Reading an antibody interface with a DUF2007 protein

The target is a DUF2007 domain-containing protein from Eubacteriales, possibly a single domain of it: MLFKTELTEVFTMAEMDKIIKTLSTKGIDAATKTIDLMSGGLFENRRSSGTFGMNAEASVVYKIYVKRADLEFAKSVLATI

The starting binder is an antibody Fv, with its heavy chain (HC) and light chain (LC) each numbered sequentially: VH: QVQLVQSGAEVKKPGASVKVSCKAFGYTFTDYYIHWVRQAPGQGLEWVGWIFGGYGDTNYAQKFQGRVTMTRDTSISTAYMELSRLRSDDTAVYYCARPKHYYHGLDIWGQGTMVTVSS VL: DIQMTQSPSSVSASVGDRVTIACRASESVIVRLNWYQQRPGKAPQLLIYAANRLQSGVPSRFSGSGSGTDFTLTINSLQPEDFATYYCQQGYGGTSTFGGGTKLEIK

Predicted structure:
């Protein structure tokens, strides 16, 4: 994310949505990125026959970004969730 | 490179207090939580609480509420746990540990500090 | 505080065996469940985070599953170095709780 830094990673859409909503109520602007490590073809091939303890759900990461100036406050807000 | 280094072993009498330190190296201390976890001899792991390095906000396990105080000094990247009104069942190894983010597993652990409470 | 019940409390198994360890939360922790290995005289080490995600450097014979209240750690093809105690840990709702531990003894 341009001009933003990673606040946290979560592993379900429900967690992401709750965090974004709470940050918004505190006036913190956040951006999100969804990464599916297994969707890139190479990981899909490895998934079928001995992917290293991973399954399809283990491949999705939801990253949340905020401005650097908001980072410490945003982390304190996460503790209320 | 990332590591947590704790203060040395302590021997205390019942009724006293102990303060254990945890110095952080190799990362921006104010961006991370520090958790405290203890383990009595031959027993399991017991979570004591966490402190956020940035704002210094804390949360304690209900069992320790009123007896534990966690603080930090950002100028020396150090977290502290103080446990008061010690009793013999507070004898344990006390660990500090750091997660990557809130809600994440504790991936960096200090070496542990043995606290012995005996008369 | 959320209670974590871990079973069995101990298990004896042979090299090459498959071992399964269970952890149950008193209320839903979604996927905020971690697994640790502790070898005698050492600090714990993170194995699995977010229920089923393998920590970097952990052998692929370790796997985790579950969500909500019921979680499982599985060790496939047990090795001699897997002799240790295993703990689950929840990190939901601003607090944390460890399970009682499972001591794995190698025959």
């Amino acid at each position: 994310m341009l001009f933003k830094t990673e606040l946290t990673e979560v592993f379900t859409m429900a967690e992401m949505d709750k965090i974004i909503k709470t940050l918004s109520t505190k006036g913190i602007d956040a951006a999100t990125k969804t990464i599916d490590l297994m969707s890139g073809g190479l990981f899909e091939n490895r998934r079928s026959s001995g992917t290293f303890g991973m399954n399809a759900e283990a491949s999705v990461v939801y990253k949340i970004y905020v401005k650097r100036a908001d980072l410490e406050f945003a982390k304190s807000v996460l503790a209320t969730i | 490179q990332v590591q947590l280094v704790q203060s040395g072993a302590e021997v205390k009498k019942p009724g006293a207090s102990v303060k254990v330190s945890c110095k952080a190296f190799g990362y921006t201390f104010t961006d991370y939580y520090i958790h405290w976890v203890r383990q009595a001899p031959g027993q399991g792991l017991e979570w004591v609480g966490w402190i956020f390095g940035g704002y210094g906000d804390t949360n304690y396990a209900q069992k320790f509420q009123g007896r534990v105080t966690m603080t930090r000094d950002t100028s020396i990247s150090t977290a502290y746990m103080e446990l008061s009104r010690l009793r013999s069942d507070d004898t344990a190894v006390y660990y500090c540990a750091r997660p990557k983010h809130y809600y994440h597993g504790l991936d960096i652990w200090g070496q542990g500090t043995m606290v012995t409470v005996s008369s | 505080d959320i209670q974590m019940t871990q079973s069995p409390s101990s298990v004896s198994a042979s090299v090459g065996d498959r071992v399964t360890i269970a952890c149950r939360a008193s209320e839903s922790v979604i996927v905020r469940l971690n697994w640790y290995q502790q070898r005698p005289g050492k600090a714990p080490q993170l194995l699995i985070y977010a229920a089923n995600r393998l920590q970097s450097g952990v052998p692929s014979r370790f796997s985790g599953s579950g969500s909500g209240t019921d979680f499982t750690l599985t060790i496939n093809s047990l090795q001699p170095e897997d002799f240790a105690t295993y703990y689950c840990q929840q990190g939901y709702g601003g607090t944390s709780t460890f399970g009682g531990g499972t001591k794995l003894e190698i025959k």

All structures and binding effects here are computational predictions, not experimental measurements.

What does HC Y55K do in CDR-H2? The mutant ranks about the same as the starting design, which remains the baseline. Tyrosine lies against the target's helical residues E72, F73 and S76, whereas lysine touches only E72. The broader ring contact appears dispensable, or perhaps a positive charge near the glutamate makes up for it.

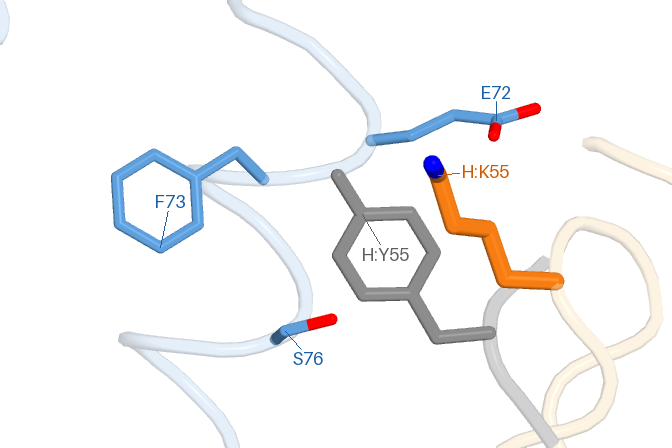
HC Y55K beside target E72, F73 and S76, with the old side chain in gray, the new one in orange and target residues in blue. Each close-up shows one of several predicted models, with close polar atoms joined by dashes; the description keeps to bonds found in a majority of the models.

How much does removing a hydroxyl matter, as HC Y33F does in CDR-H1? Predicted affinity rises sharply, and this mutant becomes the baseline. Tyrosine makes a hydrogen bond to the backbone of target K75, while phenylalanine packs against K75 and A79. A plain ring probably settles more easily against alanine and the hydrocarbon part of lysine when there is no polar tip to accommodate.

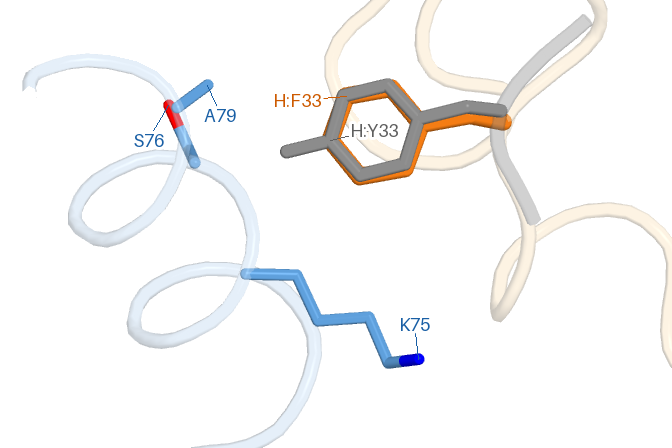
HC Y33F with target K75, S76 and A79.

What follows from HC D57S in CDR-H2? The substitution is predicted to impair binding and is dropped. Aspartate forms a hydrogen bond with target S76, which the shorter serine apparently cannot maintain. A new contact elsewhere, between HC Y103 and target I19, does not make up the difference.

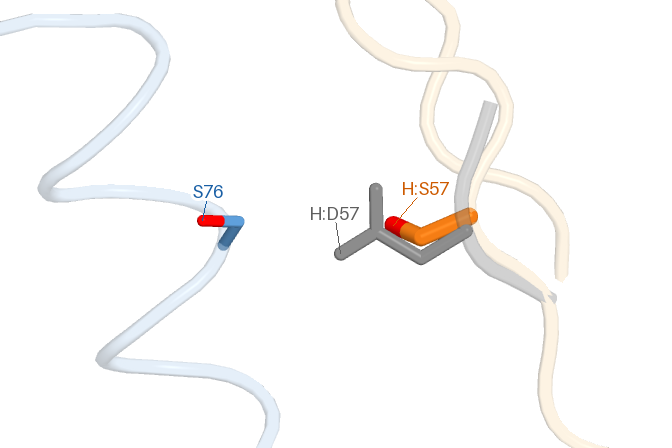
HC D57S next to target S76.

How does HC F52N, in the same loop, fare? This mutant is expected to be a much weaker binder, so phenylalanine stays. Its ring rests on target E72 and K75, while asparagine only grazes E72 and S76. Nearby HC Y55 also loses its contact with E72. The short polar side chain likely leaves this stretch of helix poorly covered.

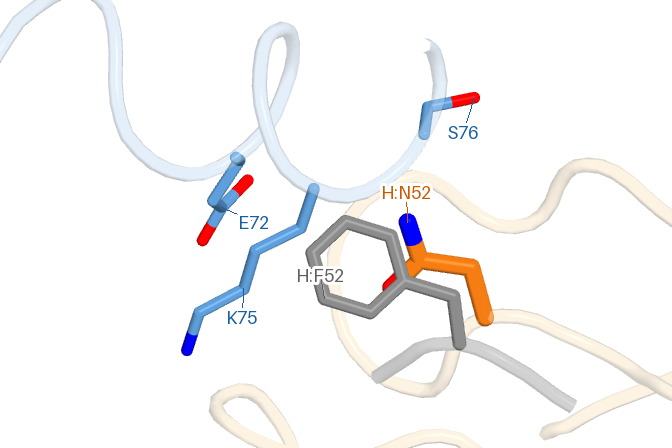
HC F52N with target E72, K75 and S76.

What happens when CDR-H3 takes HC H101D and HC H104W together? The pair ranks better, and both join the baseline. HC H101 contacts target E6, T8 and E9, but the aspartate has no stable partner. At HC 104, histidine's contacts with target E9 and F11 give way to tryptophan packing against A79.

The loop's other contacts shift too. HC Y102 leaves target A79 and reaches V10 and I19, and HC Y103 gains a hydrogen bond to the F11 backbone. Meanwhile, LC R32 loses its salt bridge to target E15, and LC R53 its bond to the V60 backbone. The new hydrophobic packing may outweigh these losses, though this mutant cannot assign the gain to either substitution.

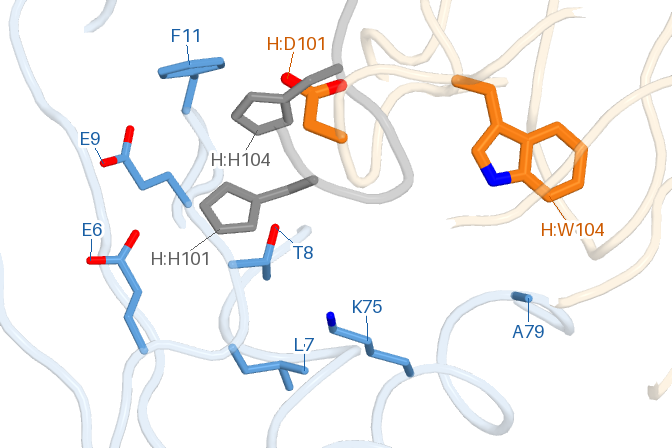
HC H101D and HC H104W with target residues including E6, T8, E9, F11 and A79.

What about combining LC Y49S in the framework with LC G91F in CDR-L3? Predicted affinity is essentially unchanged, and neither is kept. Serine gives up the tyrosine's contact with target F11, and phenylalanine finds no lasting partner where glycine brushes I81. HC Y55 also loses touch with target S76. The contacts do not explain why these losses cost so little.

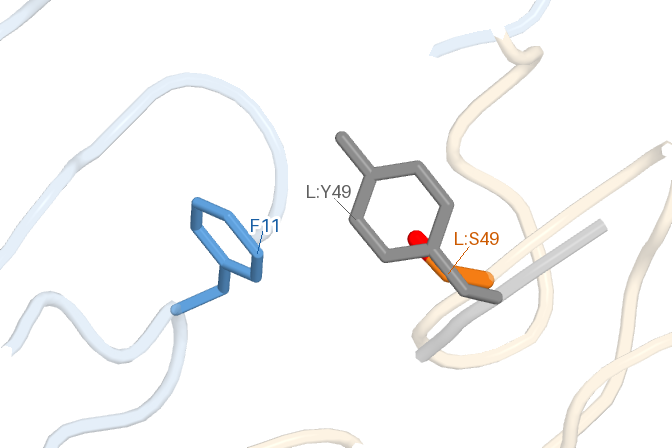
LC Y49S beside target F11.

How does a negative charge in CDR-H3, from HC W104E, affect the design? It ranks far worse, and the baseline keeps tryptophan. The packing against target A79 disappears, and glutamate makes no steady contact in its place. A carboxylate is presumably a poor match for this nonpolar spot, and a new backbone hydrogen bond between LC G94 and target A79 does not compensate.

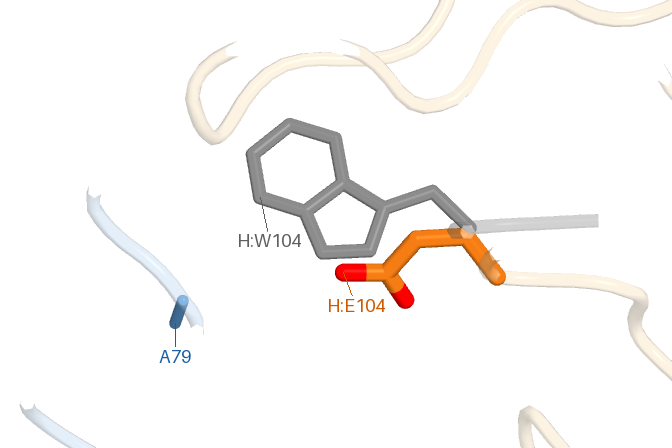
HC W104E with target A79.

What is the effect of HC Y103G, one position earlier? Predicted affinity falls steeply, so the substitution is set aside. Tyrosine lies across target V10, F11 and E15, with hydrogen bonds to E15 and the F11 backbone. Glycine retains none of this and may also loosen the loop. HC Y102 slips from target V10 and I19 back to A79, and the return of the salt bridge between LC R32 and target E15 is not enough to offset the losses.

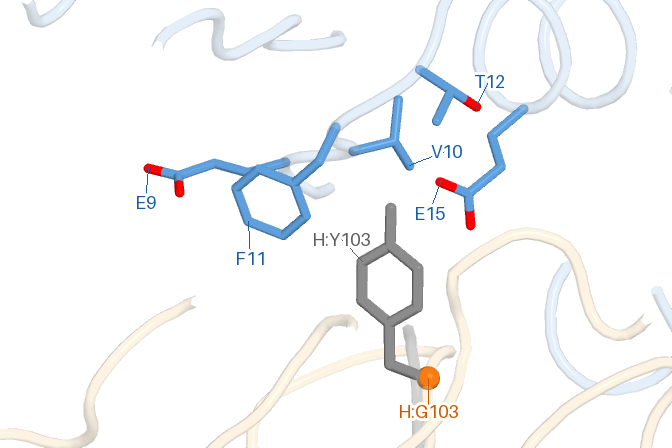
HC Y103G with target E9, V10, F11, T12 and E15.

Where does HC F52Q, paired with LC G93N in CDR-L3, place the design? It ranks level with the baseline, which stays as it is. Glutamine loses the ring's contact with target K75 but still packs against E72 and adds a hydrogen bond to its backbone. LC N93 preserves glycine's backbone bond to target I81. Glutamine's extra length may let it do what asparagine cannot at HC 52, although the LC substitution could be masking a cost.

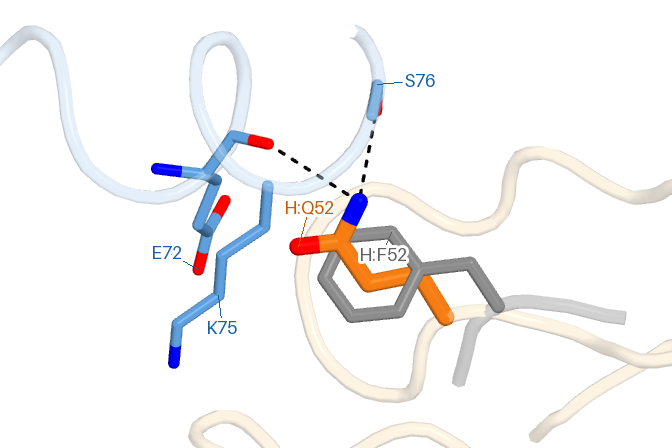
HC F52Q beside target E72, K75 and S76.

What if the reversion HC F33Y comes with LC R32Q in CDR-L1? The mutant is expected to be a far weaker binder and is not carried forward. In the baseline, HC F33 sits on target K75 and A79, and LC R32 donates a hydrogen bond to the backbone of target I81. The mutant cannot be placed reliably on the target, so its contacts are unknown. The result agrees with the earlier preference for phenylalanine, but losing the arginine may contribute.

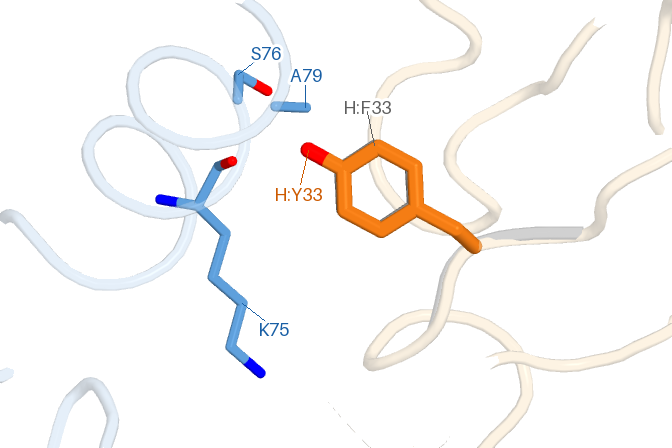
HC F33Y, overlaid on the baseline's pose, with target K75, S76 and A79.

What does LC G93E do on its own? Predicted affinity hardly moves, and glycine stays. The backbone hydrogen bond to target I81 is replaced by packing against that residue and a salt bridge to K18. HC Y102 also gains contact with target I81, and LC G94 bonds to the A79 backbone. The cost of desolvating and ordering a glutamate may cancel these additions.

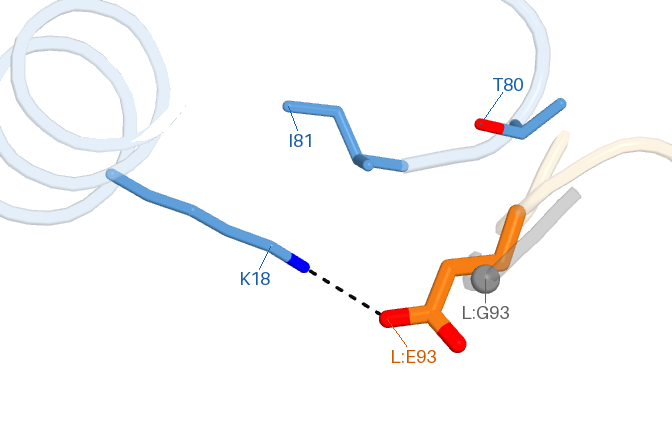
LC G93E with target K18, T80 and I81.

How do HC F52L and HC Y103G behave together? They are predicted to impair binding severely, and both are discarded. Leucine touches target K75 and S76 instead of E72 and K75, while glycine again gives up V10, F11 and E15. HC W104 loses target A79, although LC R32 and LC R53 pick up E15 and A58, respectively. Since HC Y103G alone carries a large penalty, this mutant says little about leucine.

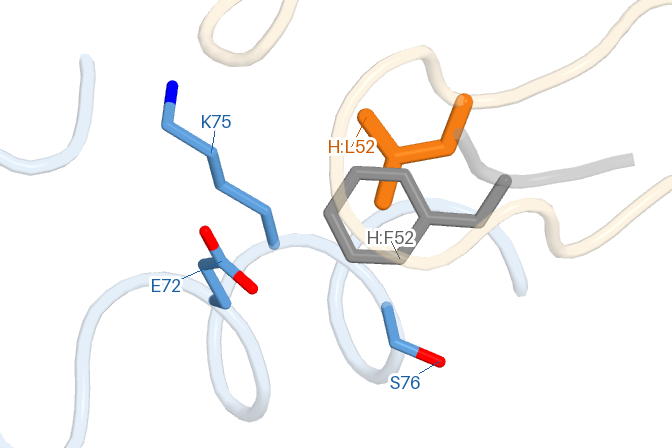
HC F52L next to target E72, K75 and S76.

What comes of exchanging a ring for a branched side chain with HC Y102L? Predicted affinity rises, making this the new baseline. Tyrosine contacts target V10, I19 and L78, whereas leucine nestles against T8 and L78. The smaller hydrophobic group may fit better between strand and helix. Elsewhere, HC D31 gains contact with target L71, LC R32 recovers its salt bridge to E15, and LC R53 regains its bond to the V60 backbone, while LC G93 loses its bond to I81.

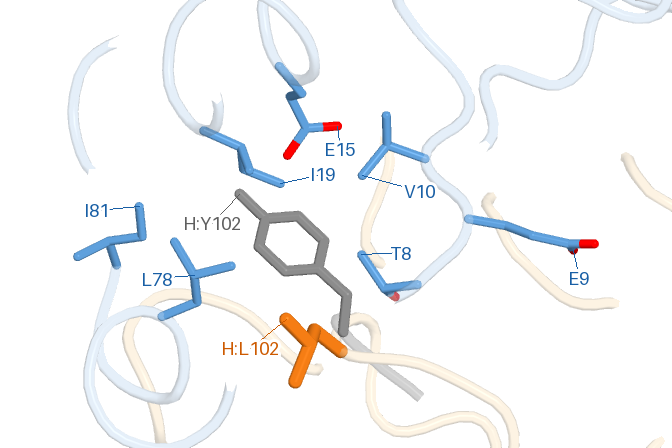
HC Y102L with target residues including T8, V10, I19 and L78.

What results from HC D31E in CDR-H1 alongside the reversion HC W104H? The mutant ranks worse, leaving the baseline unchanged. Glutamate reproduces aspartate's contacts with target R68, L71 and K75. Histidine turns to target E9 and F11, giving up tryptophan's contact with A79.

New polar contacts form from HC T30, K100 and D101 to target E72, E9 and T8, respectively. However, HC L102 loses target T8, and HC Y103 loses its hydrogen bonds to F11 and E15. The changes in CDR-H3 look like the likelier cause, though the two substitutions are not separated.

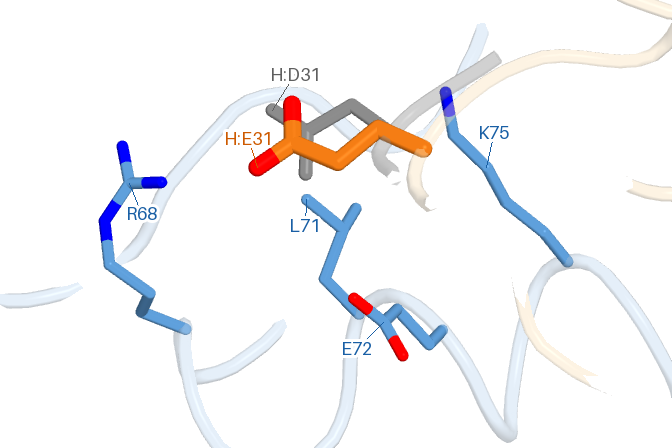
HC D31E with target R68, L71, E72 and K75.

How does a larger framework ring, LC Y49W, compare? It is expected to give a weaker binder, so tyrosine remains. Both rings lie against target F11, and that contact alone does not explain the result. The bulkier indole may shift the binder: HC D31 leaves target L71 and approaches the like-charged E72, HC L102 loses T8, and LC R32 loses its bond to the I81 backbone.

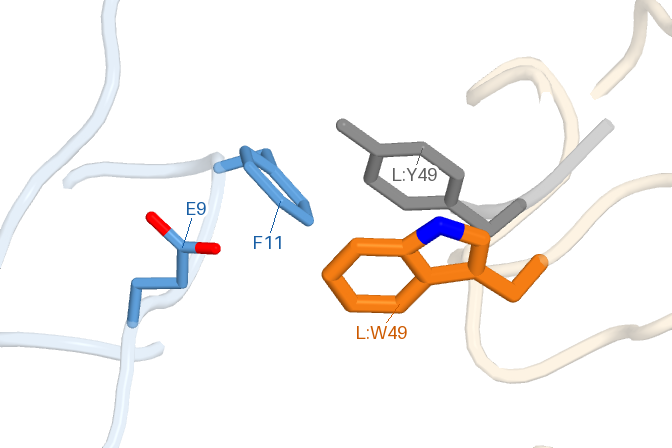
LC Y49W beside target E9 and F11.

What does HC F33L do in CDR-H1? Predicted affinity falls, and phenylalanine is retained. Leucine keeps the contact with target A79 but not K75, suggesting that a broad ring covers this helix better. HC D31 trades its salt bridge with target R68 for one with K75 and loses L71, while HC L102 moves from L78 to V10. A new hydrogen bond between LC Y92 and target K18 does not restore the balance.

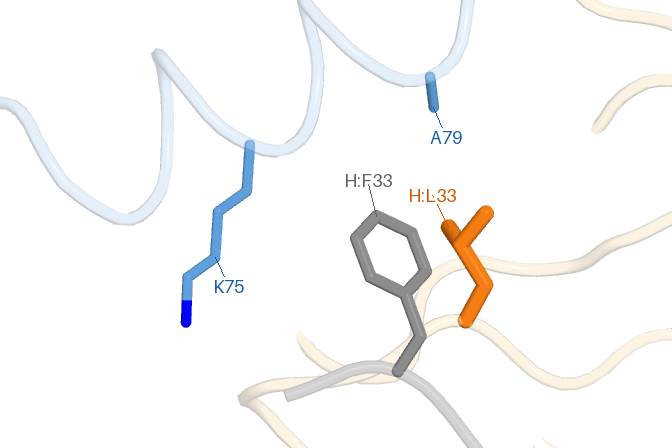
HC F33L with target K75 and A79.

The best design overall carries HC Y33F, H101D, Y102L and H104W, with the LC unchanged. It ranks far better than the start, and its interface is predicted with confidence.

Its sequence is: VH: QVQLVQSGAEVKKPGASVKVSCKAFGYTFTDYFIHWVRQAPGQGLEWVGWIFGGYGDTNYAQKFQGRVTMTRDTSISTAYMELSRLRSDDTAVYYCARPKDLYWGLDIWGQGTMVTVSS VL: DIQMTQSPSSVSASVGDRVTIACRASESVIVRLNWYQQRPGKAPQLLIYAANRLQSGVPSRFSGSGSGTDFTLTINSLQPEDFATYYCQQGYGGTSTFGGGTKLEIK

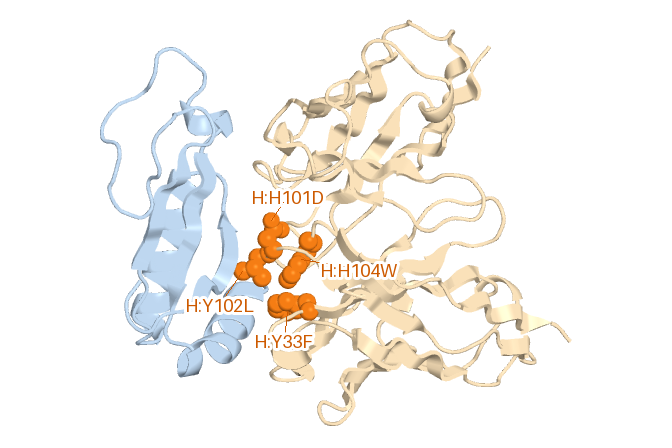
The whole final complex, with the target in pale blue, the binder in pale orange and side chains that differ from the start as orange spheres.

The predictions favor a binder that covers the target helix around K75, L78 and A79 with well-fitted hydrophobic side chains: phenylalanine at HC 33, leucine at HC 102 and tryptophan at HC 104, the last introduced together with aspartate at HC 101. Along the same helix, they favor aspartate at HC 57 for target S76, and enough reach at HC 52 to pack against E72. Phenylalanine provides that reach, and glutamine may too. Across target V10, F11 and E15, tyrosine at HC 103 supplies both packing and hydrogen bonds. In the final model, HC D31 and LC R32 add salt bridges to target R68 and E15, and LC R53 holds the backbone around F11 and A58.

The predictions argue against tyrosine or leucine at HC 33, asparagine at HC 52, serine at HC 57, glycine at HC 103, glutamate and probably histidine at HC 104, and tryptophan at LC 49. HC 55 and LC 93 appear more forgiving, but charges placed there bring no predicted gain. On this target, the predictions reward side chains that fit the nonpolar surface more than they reward extra polar contacts.